Q: What is the target, and where does the binder sit?

A: It is an ABM domain-containing protein from Pseudomonadota. The site spans strands, helices and a loop, which a 63-residue minibinder meets with its own helix, strands and loops. All structures and binding outcomes here are computed, not measured.

Q: Here is the target sequence: MIELSESSPDLHKNTNHRKLVSSVSHPTEETYVIIFHLKAGTQAQFLALLEPVLDTMRDEITFVNAALHRDPASETIYMLYETWLDREDVLNVQMHRPYRQAFWNTLPELLEKPRQIQVWKPVRTDLTI

And the starting binder: MTKVEFFKDFLSIFEGEVKILDSKEEDGKLILYFESKLPGGKKYYYKAIIEGNIINPEDIELN

Predicted starting complex, target first:
């Protein structure tokens, strides 16, 4: 297992030297891929509700990474990739966070159809920094 | 843990408080009928068609 330690040098100190950071995933990690099919004209409201959630959740101790994508062929289809350290924490703690409630309560009104959910076990993640 | 219990967990991550109303297997797919209750108290009723690790939902016109 390749781990980044807290004692590692700051990999961003030399902007003229790019490095690859690679981590082998912990066995408790899970990745969720969520496909959102928005109603026409709701994209700005969707992003305005989702982005504060993403901004806050990245500071959670059990958060690993996330990426928000849009279908290049559609203005109304988004994909959210997110990895968390522990499913039980997501179920029992994360879904109850106050900062998620505005998004959760409004989302059904923004969707053309219910979202698709995919569940994955991450194996390896590589970053260029 | 049963298949139904396994996928109920994943639905609960994204669909709020989930109550499984019925389940069946059809053509190698697990089909779940469930109630989603949001924190604001609104309830929605869905059908989820599960193929491997993918959960494809459909609306159910129950009310």
């Amino acid at each position: 297992m390749i781990e980044l330690s807290e004692s590692s040098p700051d990999l961003h100190k030399n902007t003229n030297h790019r490095k690859l950071v690679s981590s082998v995933s912990h066995p408790t990690e899970e990745t969720y891929v969520i496909i959102f099919h928005l109603k026409a004209g709701t994209q700005a409201q969707f992003l305005a509700l989702l982005e504060p959630v993403l901004d806050t959740m990245r500071d959670e101790i059990t958060f690993v990474n996330a990426a928000l994508h849009r279908d290049p062929a559609s203005e109304t289809i988004y994909m959210l990739y997110e990895t968390w350290l522990d499913r039980e924490d997501v179920l029992n703690v994360q879904m109850h966070r106050p900062y998620r409630q505005a998004f959760w309560n409004t989302l059904p009104e923004l969707l053309e159809k219910p979202r698709q959910i995919q569940v994955w076990k991450p194996v390896r993640t590589d970053l260029t920094i | 843990m049963t298949k139904v219990e396994f996928f109920k967990d994943f639905l609960s991550i994204f669909e709020g408080e989930v109550k499984i109303l019925d389940s069946k297997e059809e053509d190698g797919k697990l089909i779940l009928y469930f109630e989603s209750k949001l924190p604001g108290g609104k309830k929605y009723y869905y059908k989820a068609i599960i193929e491997g690790n993918i959960i494809n939902p459909e609306d159910i016109e129950l009310n």

Each trial mutates the incumbent, the best design so far. The first is N56→D, in the binder's fourth strand, where asparagine hydrogen-bonds to and rests against target Q116. What does it do to affinity?

A: It leaves predicted affinity about unchanged, so the incumbent stays. Aspartate only grazes Q116, and binder G40 loses its backbone hydrogen bond to target N105. Neither bond seems essential.

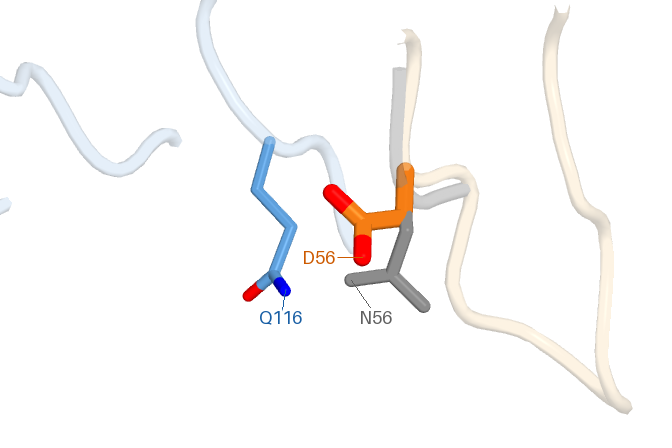
N56→D beside target Q116, with the old side chain gray, the new one orange and target residues blue. Each close-up shows one of several predicted models, with close polar atoms joined by dashes; only those that persist from model to model count as bonds in the text.

Q: Binder I55 lies against target I117, and their backbones hydrogen-bond. Does I55→V outperform the incumbent?

A: No, predicted performance is on par, and the mutation is set aside. Valine preserves both interactions, plausibly because it is also hydrophobic, β-branched and suited to a strand.

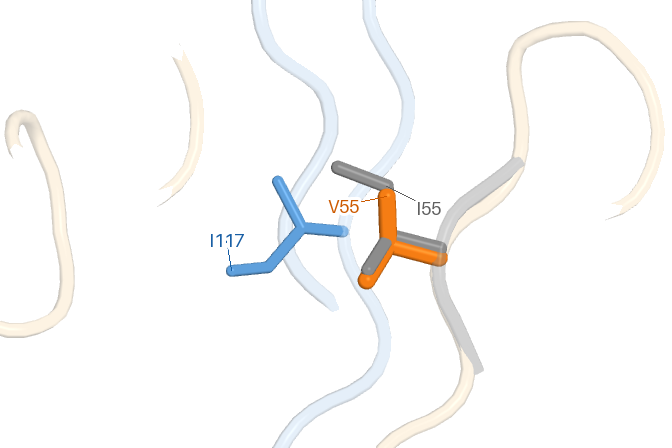
I55→V beside target I117.

Q: S12, in the binder's helix, just brushes target L91, M95 and W104. Will the target be bound less tightly after S12→W?

A: Yes, less tightly by prediction. The variant cannot be placed reliably, so its contacts are unknown. The bulky indole may not fit where serine does.

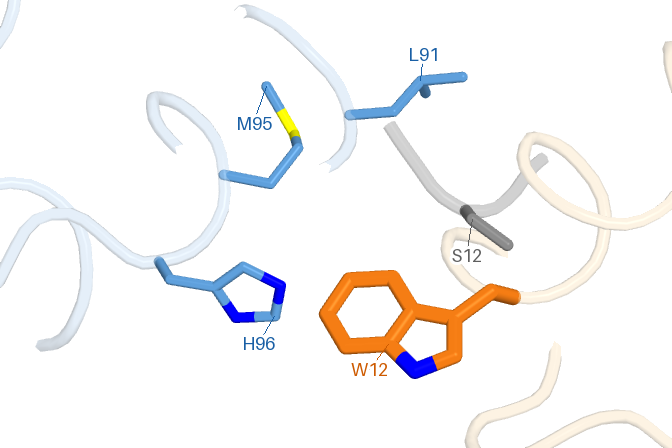
S12→W with target L91, M95 and H96.

Q: I need a binder at least as good as the incumbent. Does I54→V, shortening a fourth-strand side chain that touches target Q116 and Q118, clear that bar?

A: Yes, it is predicted to match the incumbent, though it does not replace it. Valine reaches both glutamines, while binder P57 loses contact with target R115. Isoleucine's extra methyl appears dispensable.

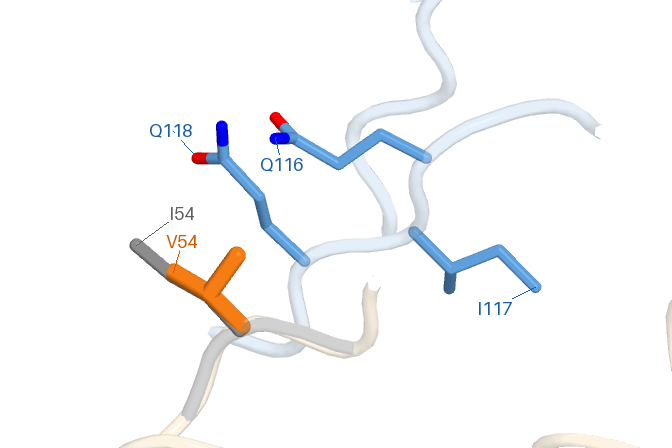
I54→V with target Q116, I117 and Q118.

Q: In the binder's helix, F14 nestles against target Y32, I34 and I117 and makes a backbone hydrogen bond to R115. Does F14→N raise, lower or preserve binding?

A: It lowers predicted binding, with no dependable pose. A small polar amide probably cannot replace a phenyl ring on this hydrophobic patch.

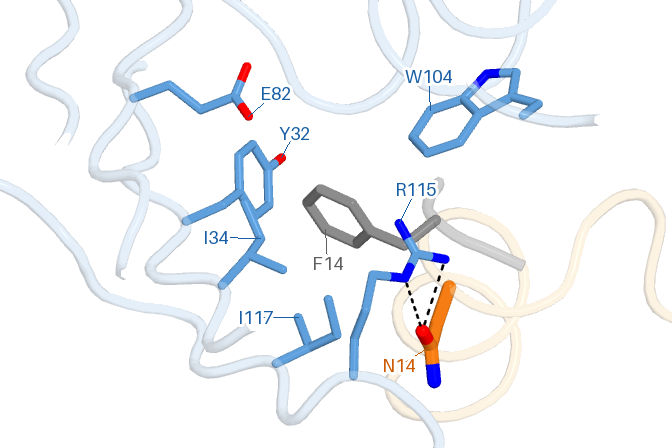
F14→N with target residues including Y32, I34 and I117.

Q: Binder loop residue N53 pairs backbone to backbone with target V119, makes another hydrogen bond to that backbone, and touches W120. Up, down or flat: how does N53→E affect binding?

A: Far down, in the prediction. No trustworthy placement emerges. Glutamate is longer, charged and lacks the amide's hydrogen-bond donor, so it may fit the target backbone poorly.

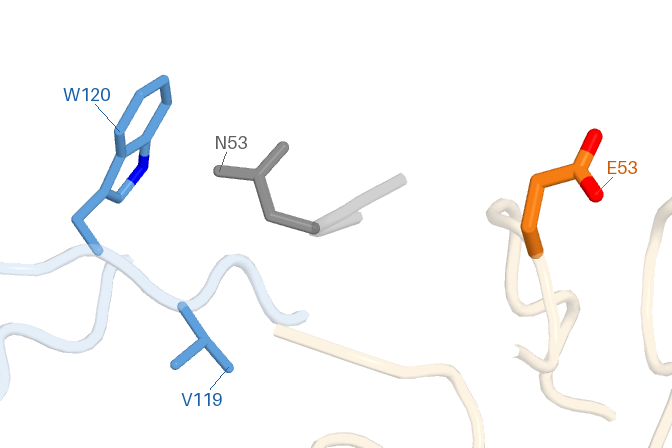
N53→E, laid onto the earlier design's pose, with target V119 and W120.

Q: F10, in the binder's helix, contacts target E30, Y32, R87 and V119. Tell me what F10→W does to affinity.

A: Computed affinity stays about the same, and the incumbent stands. Tryptophan keeps R87 and V119 but gives up E30 and Y32, so a larger ring apparently offers no net benefit.

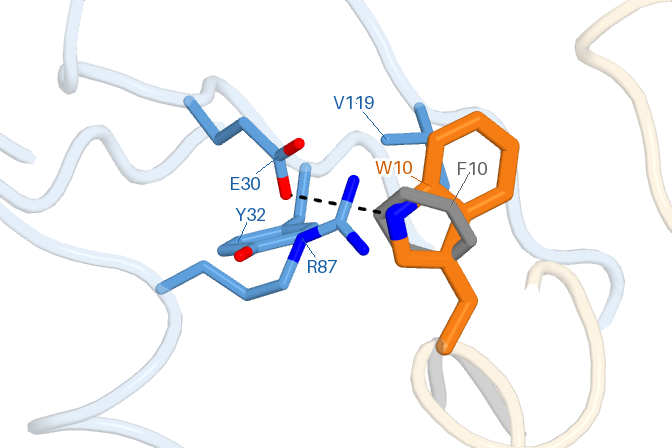
F10→W with target E30, Y32, R87 and V119.

Q: Y44, in the binder's third strand, leans on target P108. Is it fair to say that Y44→V outperforms the incumbent?

A: No, it is predicted to underperform, and its position on the target is uncertain. Aromatic rings stack well on proline, and valine may be too short to reach it.

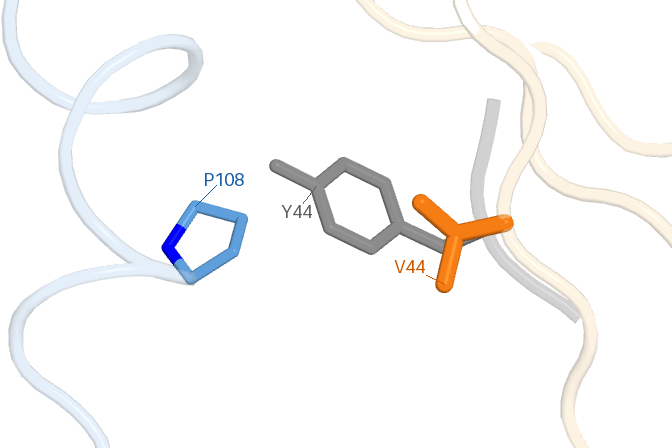
Y44→V, superimposed on the earlier design's pose, with target P108.

Q: Back to binder I55, which pairs with and lies against target I117. Is binding looser after I55→M?

A: Yes, it is expected to be looser, and no convincing complex emerges. Since valine is tolerated, this position may need a β-branched residue to steady the strand, which flexible methionine does less well.

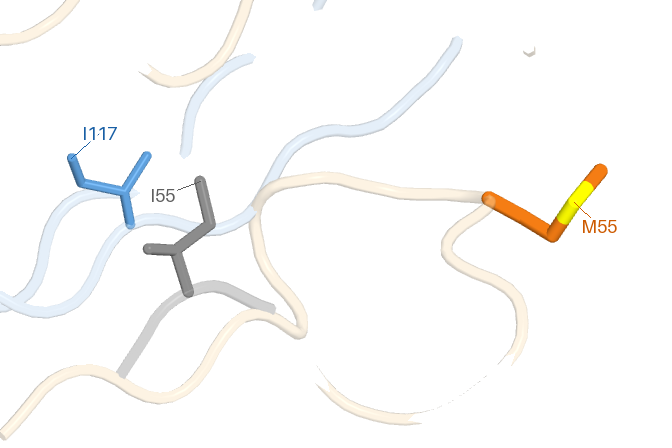
I55→M, laid onto the earlier design's pose, with target I117.

Q: I13, in the binder's helix, sits against target Y32, V90 and L91. Is I13→Q at least as good as the incumbent?

A: No, it falls short in the prediction, with its placement unresolved. Burying a polar amide among those largely nonpolar side chains is probably costly.

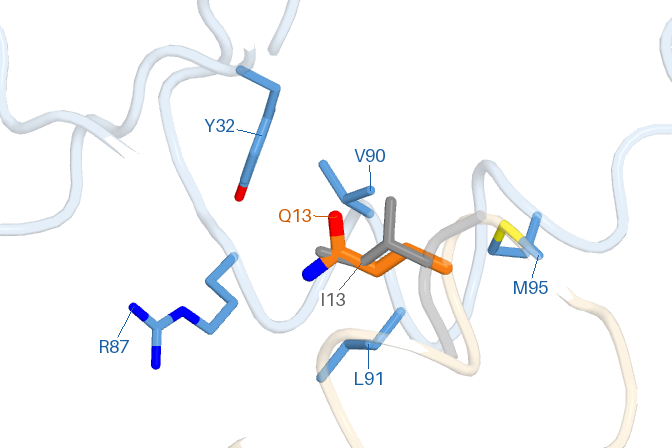
I13→Q with target residues including Y32, V90 and L91.

Q: F14→E replaces the binder's ring against target Y32, I34 and I117. Does that raise, lower or preserve binding?

A: It lowers modelled binding. The pose is too doubtful to read contacts from, but a carboxylate would likely shed water here with little compensation.

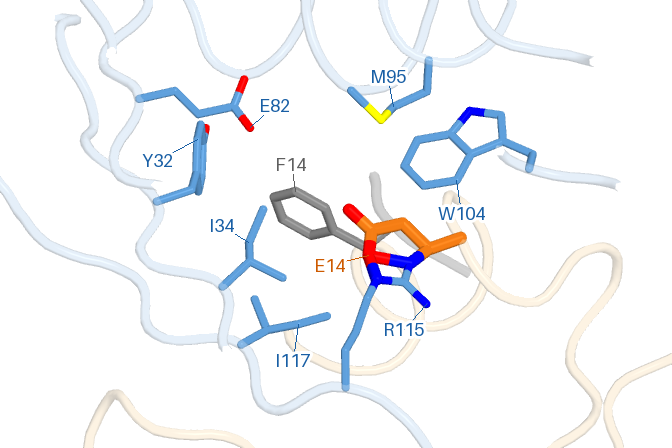
F14→E with target residues including Y32, I34, E82 and I117.

Q: And F14→Q, facing those same three target residues: up, down or flat?

A: Down, by prediction, again without a reliable pose. Glutamine is neutral, which suggests that losing the hydrophobic ring matters even without added charge.

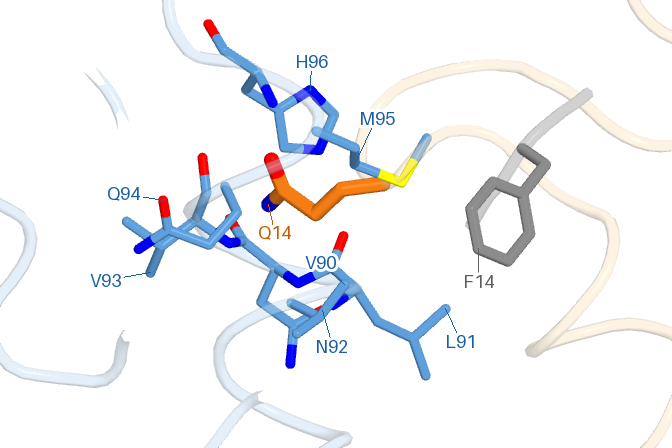
F14→Q, superimposed on the earlier design's pose, with target V90 through H96.

Q: L38, in the binder's second strand, touches target P108. What does L38→F do to affinity?

A: It leaves predicted affinity roughly unchanged and is not kept. Phenylalanine meets target W104 instead, while binder G40 loses its backbone hydrogen bond to target N105. The gain and losses may offset each other.

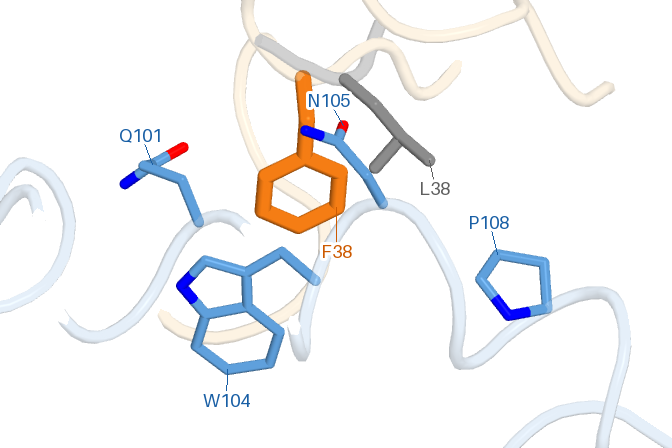
L38→F with target Q101, W104, N105 and P108.

Q: N53→Y replaces the binder asparagine that bonds to target V119 and touches W120. Does this variant outperform the incumbent?

A: No, it is computed to underperform, with no clear binding arrangement. Tyrosine probably cannot reproduce the compact amide's hydrogen-bond geometry.

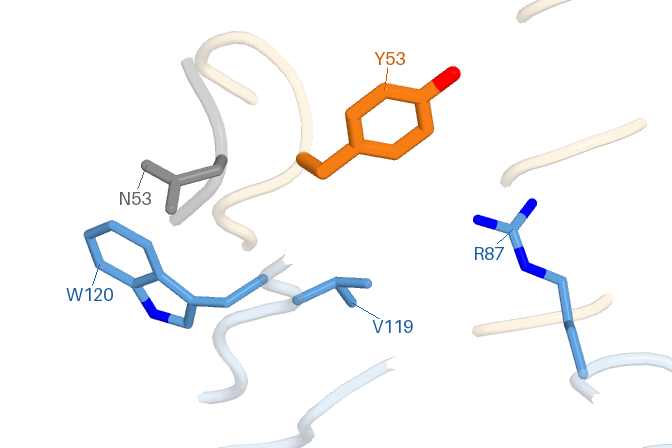
N53→Y with target R87, V119 and W120.

Q: At that same contact with target V119 and W120, will binding be less tight after N53→P?

A: Yes, far less tight in the prediction, and the pose is unreliable. Proline has neither a backbone NH nor a side-chain amide, and its ring constrains the loop, so it plausibly disrupts pairing with V119.

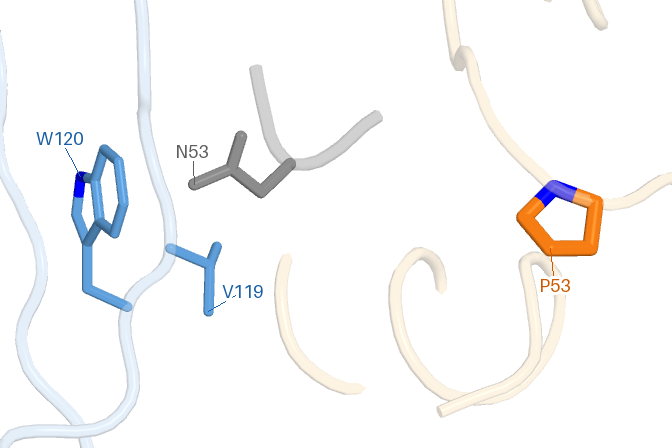
N53→P, laid onto the earlier design's pose, with target V119 and W120.

Q: P57, in the binder's fourth strand, rests on target P114 and R115. Does P57→M clear the bar set by the incumbent?

A: Yes, it is predicted to surpass it by a wide margin and becomes the incumbent. Methionine lies against P114 alone, so the contacts do not explain the gain. Removing proline may let the strand adopt a more favorable shape.

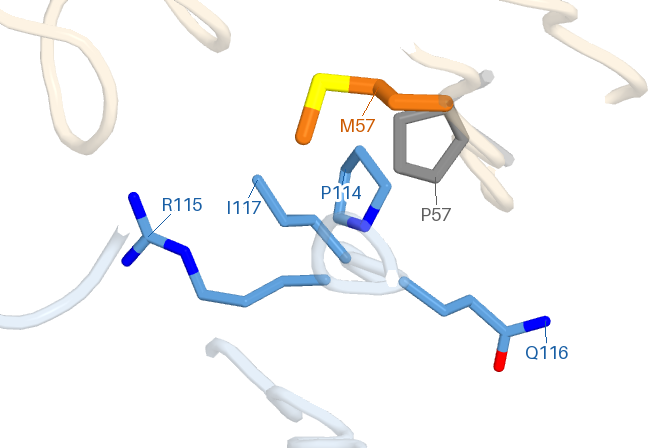
P57→M with target P114, R115, Q116 and I117.

Q: With M57 in place, binder F14 still contacts target Y32, I34 and I117 and has its backbone bond to R115. Does F14→D raise, lower or preserve binding?

A: It lowers predicted binding, so F14 stays. Aspartate merely skims target W104 and R115. Binder P39 also loses contact with W104, and binder G40 its bond to target N105. Like the other polar replacements, aspartate probably leaves the hydrophobic patch poorly covered.

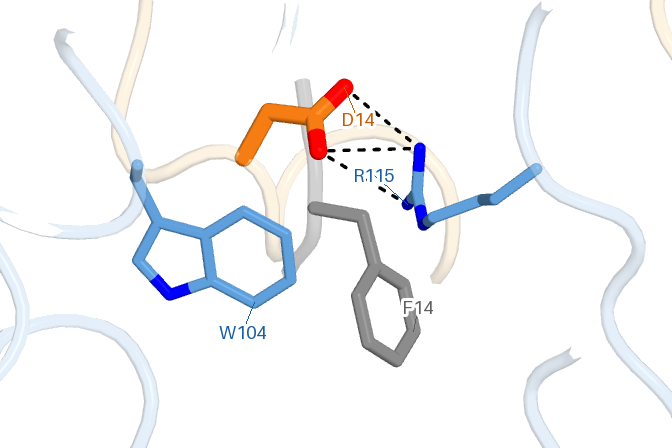
F14→D, with the old binder laid onto the new pose, beside target W104 and R115.

Q: In the incumbent, F10 touches target Y32, R87 and V119. Up, down or flat for F10→I?

A: Far up, by prediction, making this the incumbent. Isoleucine keeps only V119, while binder D9 gains contact with target L91 and binder F14 adds a backbone hydrogen bond to target W104. Since tryptophan brings no gain, a smaller hydrophobic side chain may let the helix seat better.

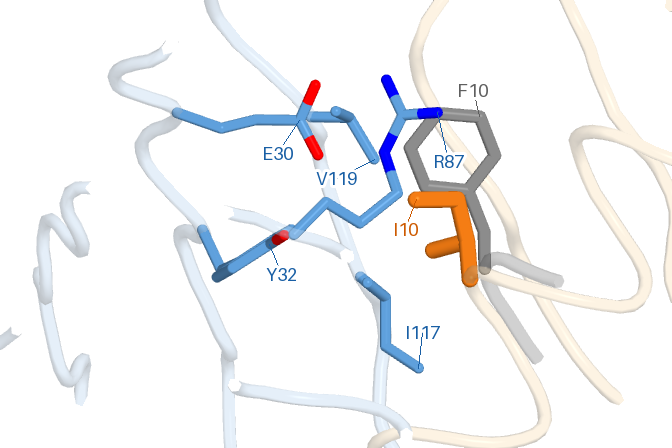
F10→I with target E30, Y32, R87, I117 and V119.

Q: Which design is best overall?

A: The one carrying P57→M and F10→I. It is predicted to bind far better than the start, and its interface is modelled with confidence.

Its sequence is: MTKVEFFKDILSIFEGEVKILDSKEEDGKLILYFESKLPGGKKYYYKAIIEGNIINMEDIELN

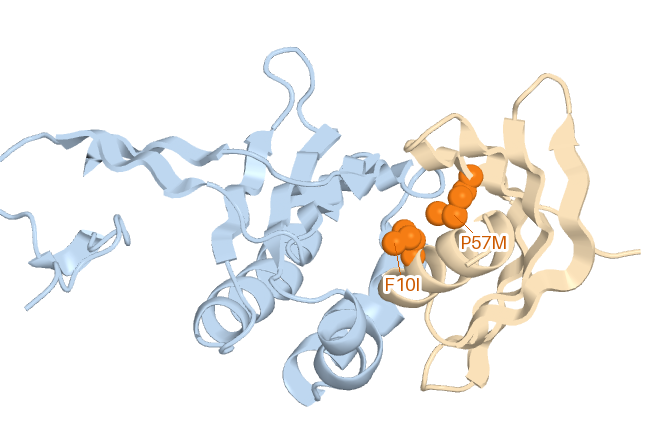
The final complex, with the target pale blue, the binder pale orange, and the side chains from F10→I and P57→M as orange spheres.

Q: What does this target want from a binder?

A: The predictions favor a hydrophobic helix face, with binder I13 against target Y32, V90 and L91, and binder F14 against target Y32, I34 and I117. At binder position 10, they prefer isoleucine to either aromatic tried.

They also favor backbone pairing with target V119 and I117, through asparagine at binder position 53 and a β-branched residue at 55. Methionine is preferred to proline at 57, beside target P114, and tyrosine to valine at 44, against target P108. Binder positions 38, 54 and 56 tolerate the one replacement tried at each.

By the same predictions, a binder should avoid polar or acidic residues at 14, glutamine at 13, tryptophan at 12, methionine at 55, and tyrosine or especially glutamate or proline at 53.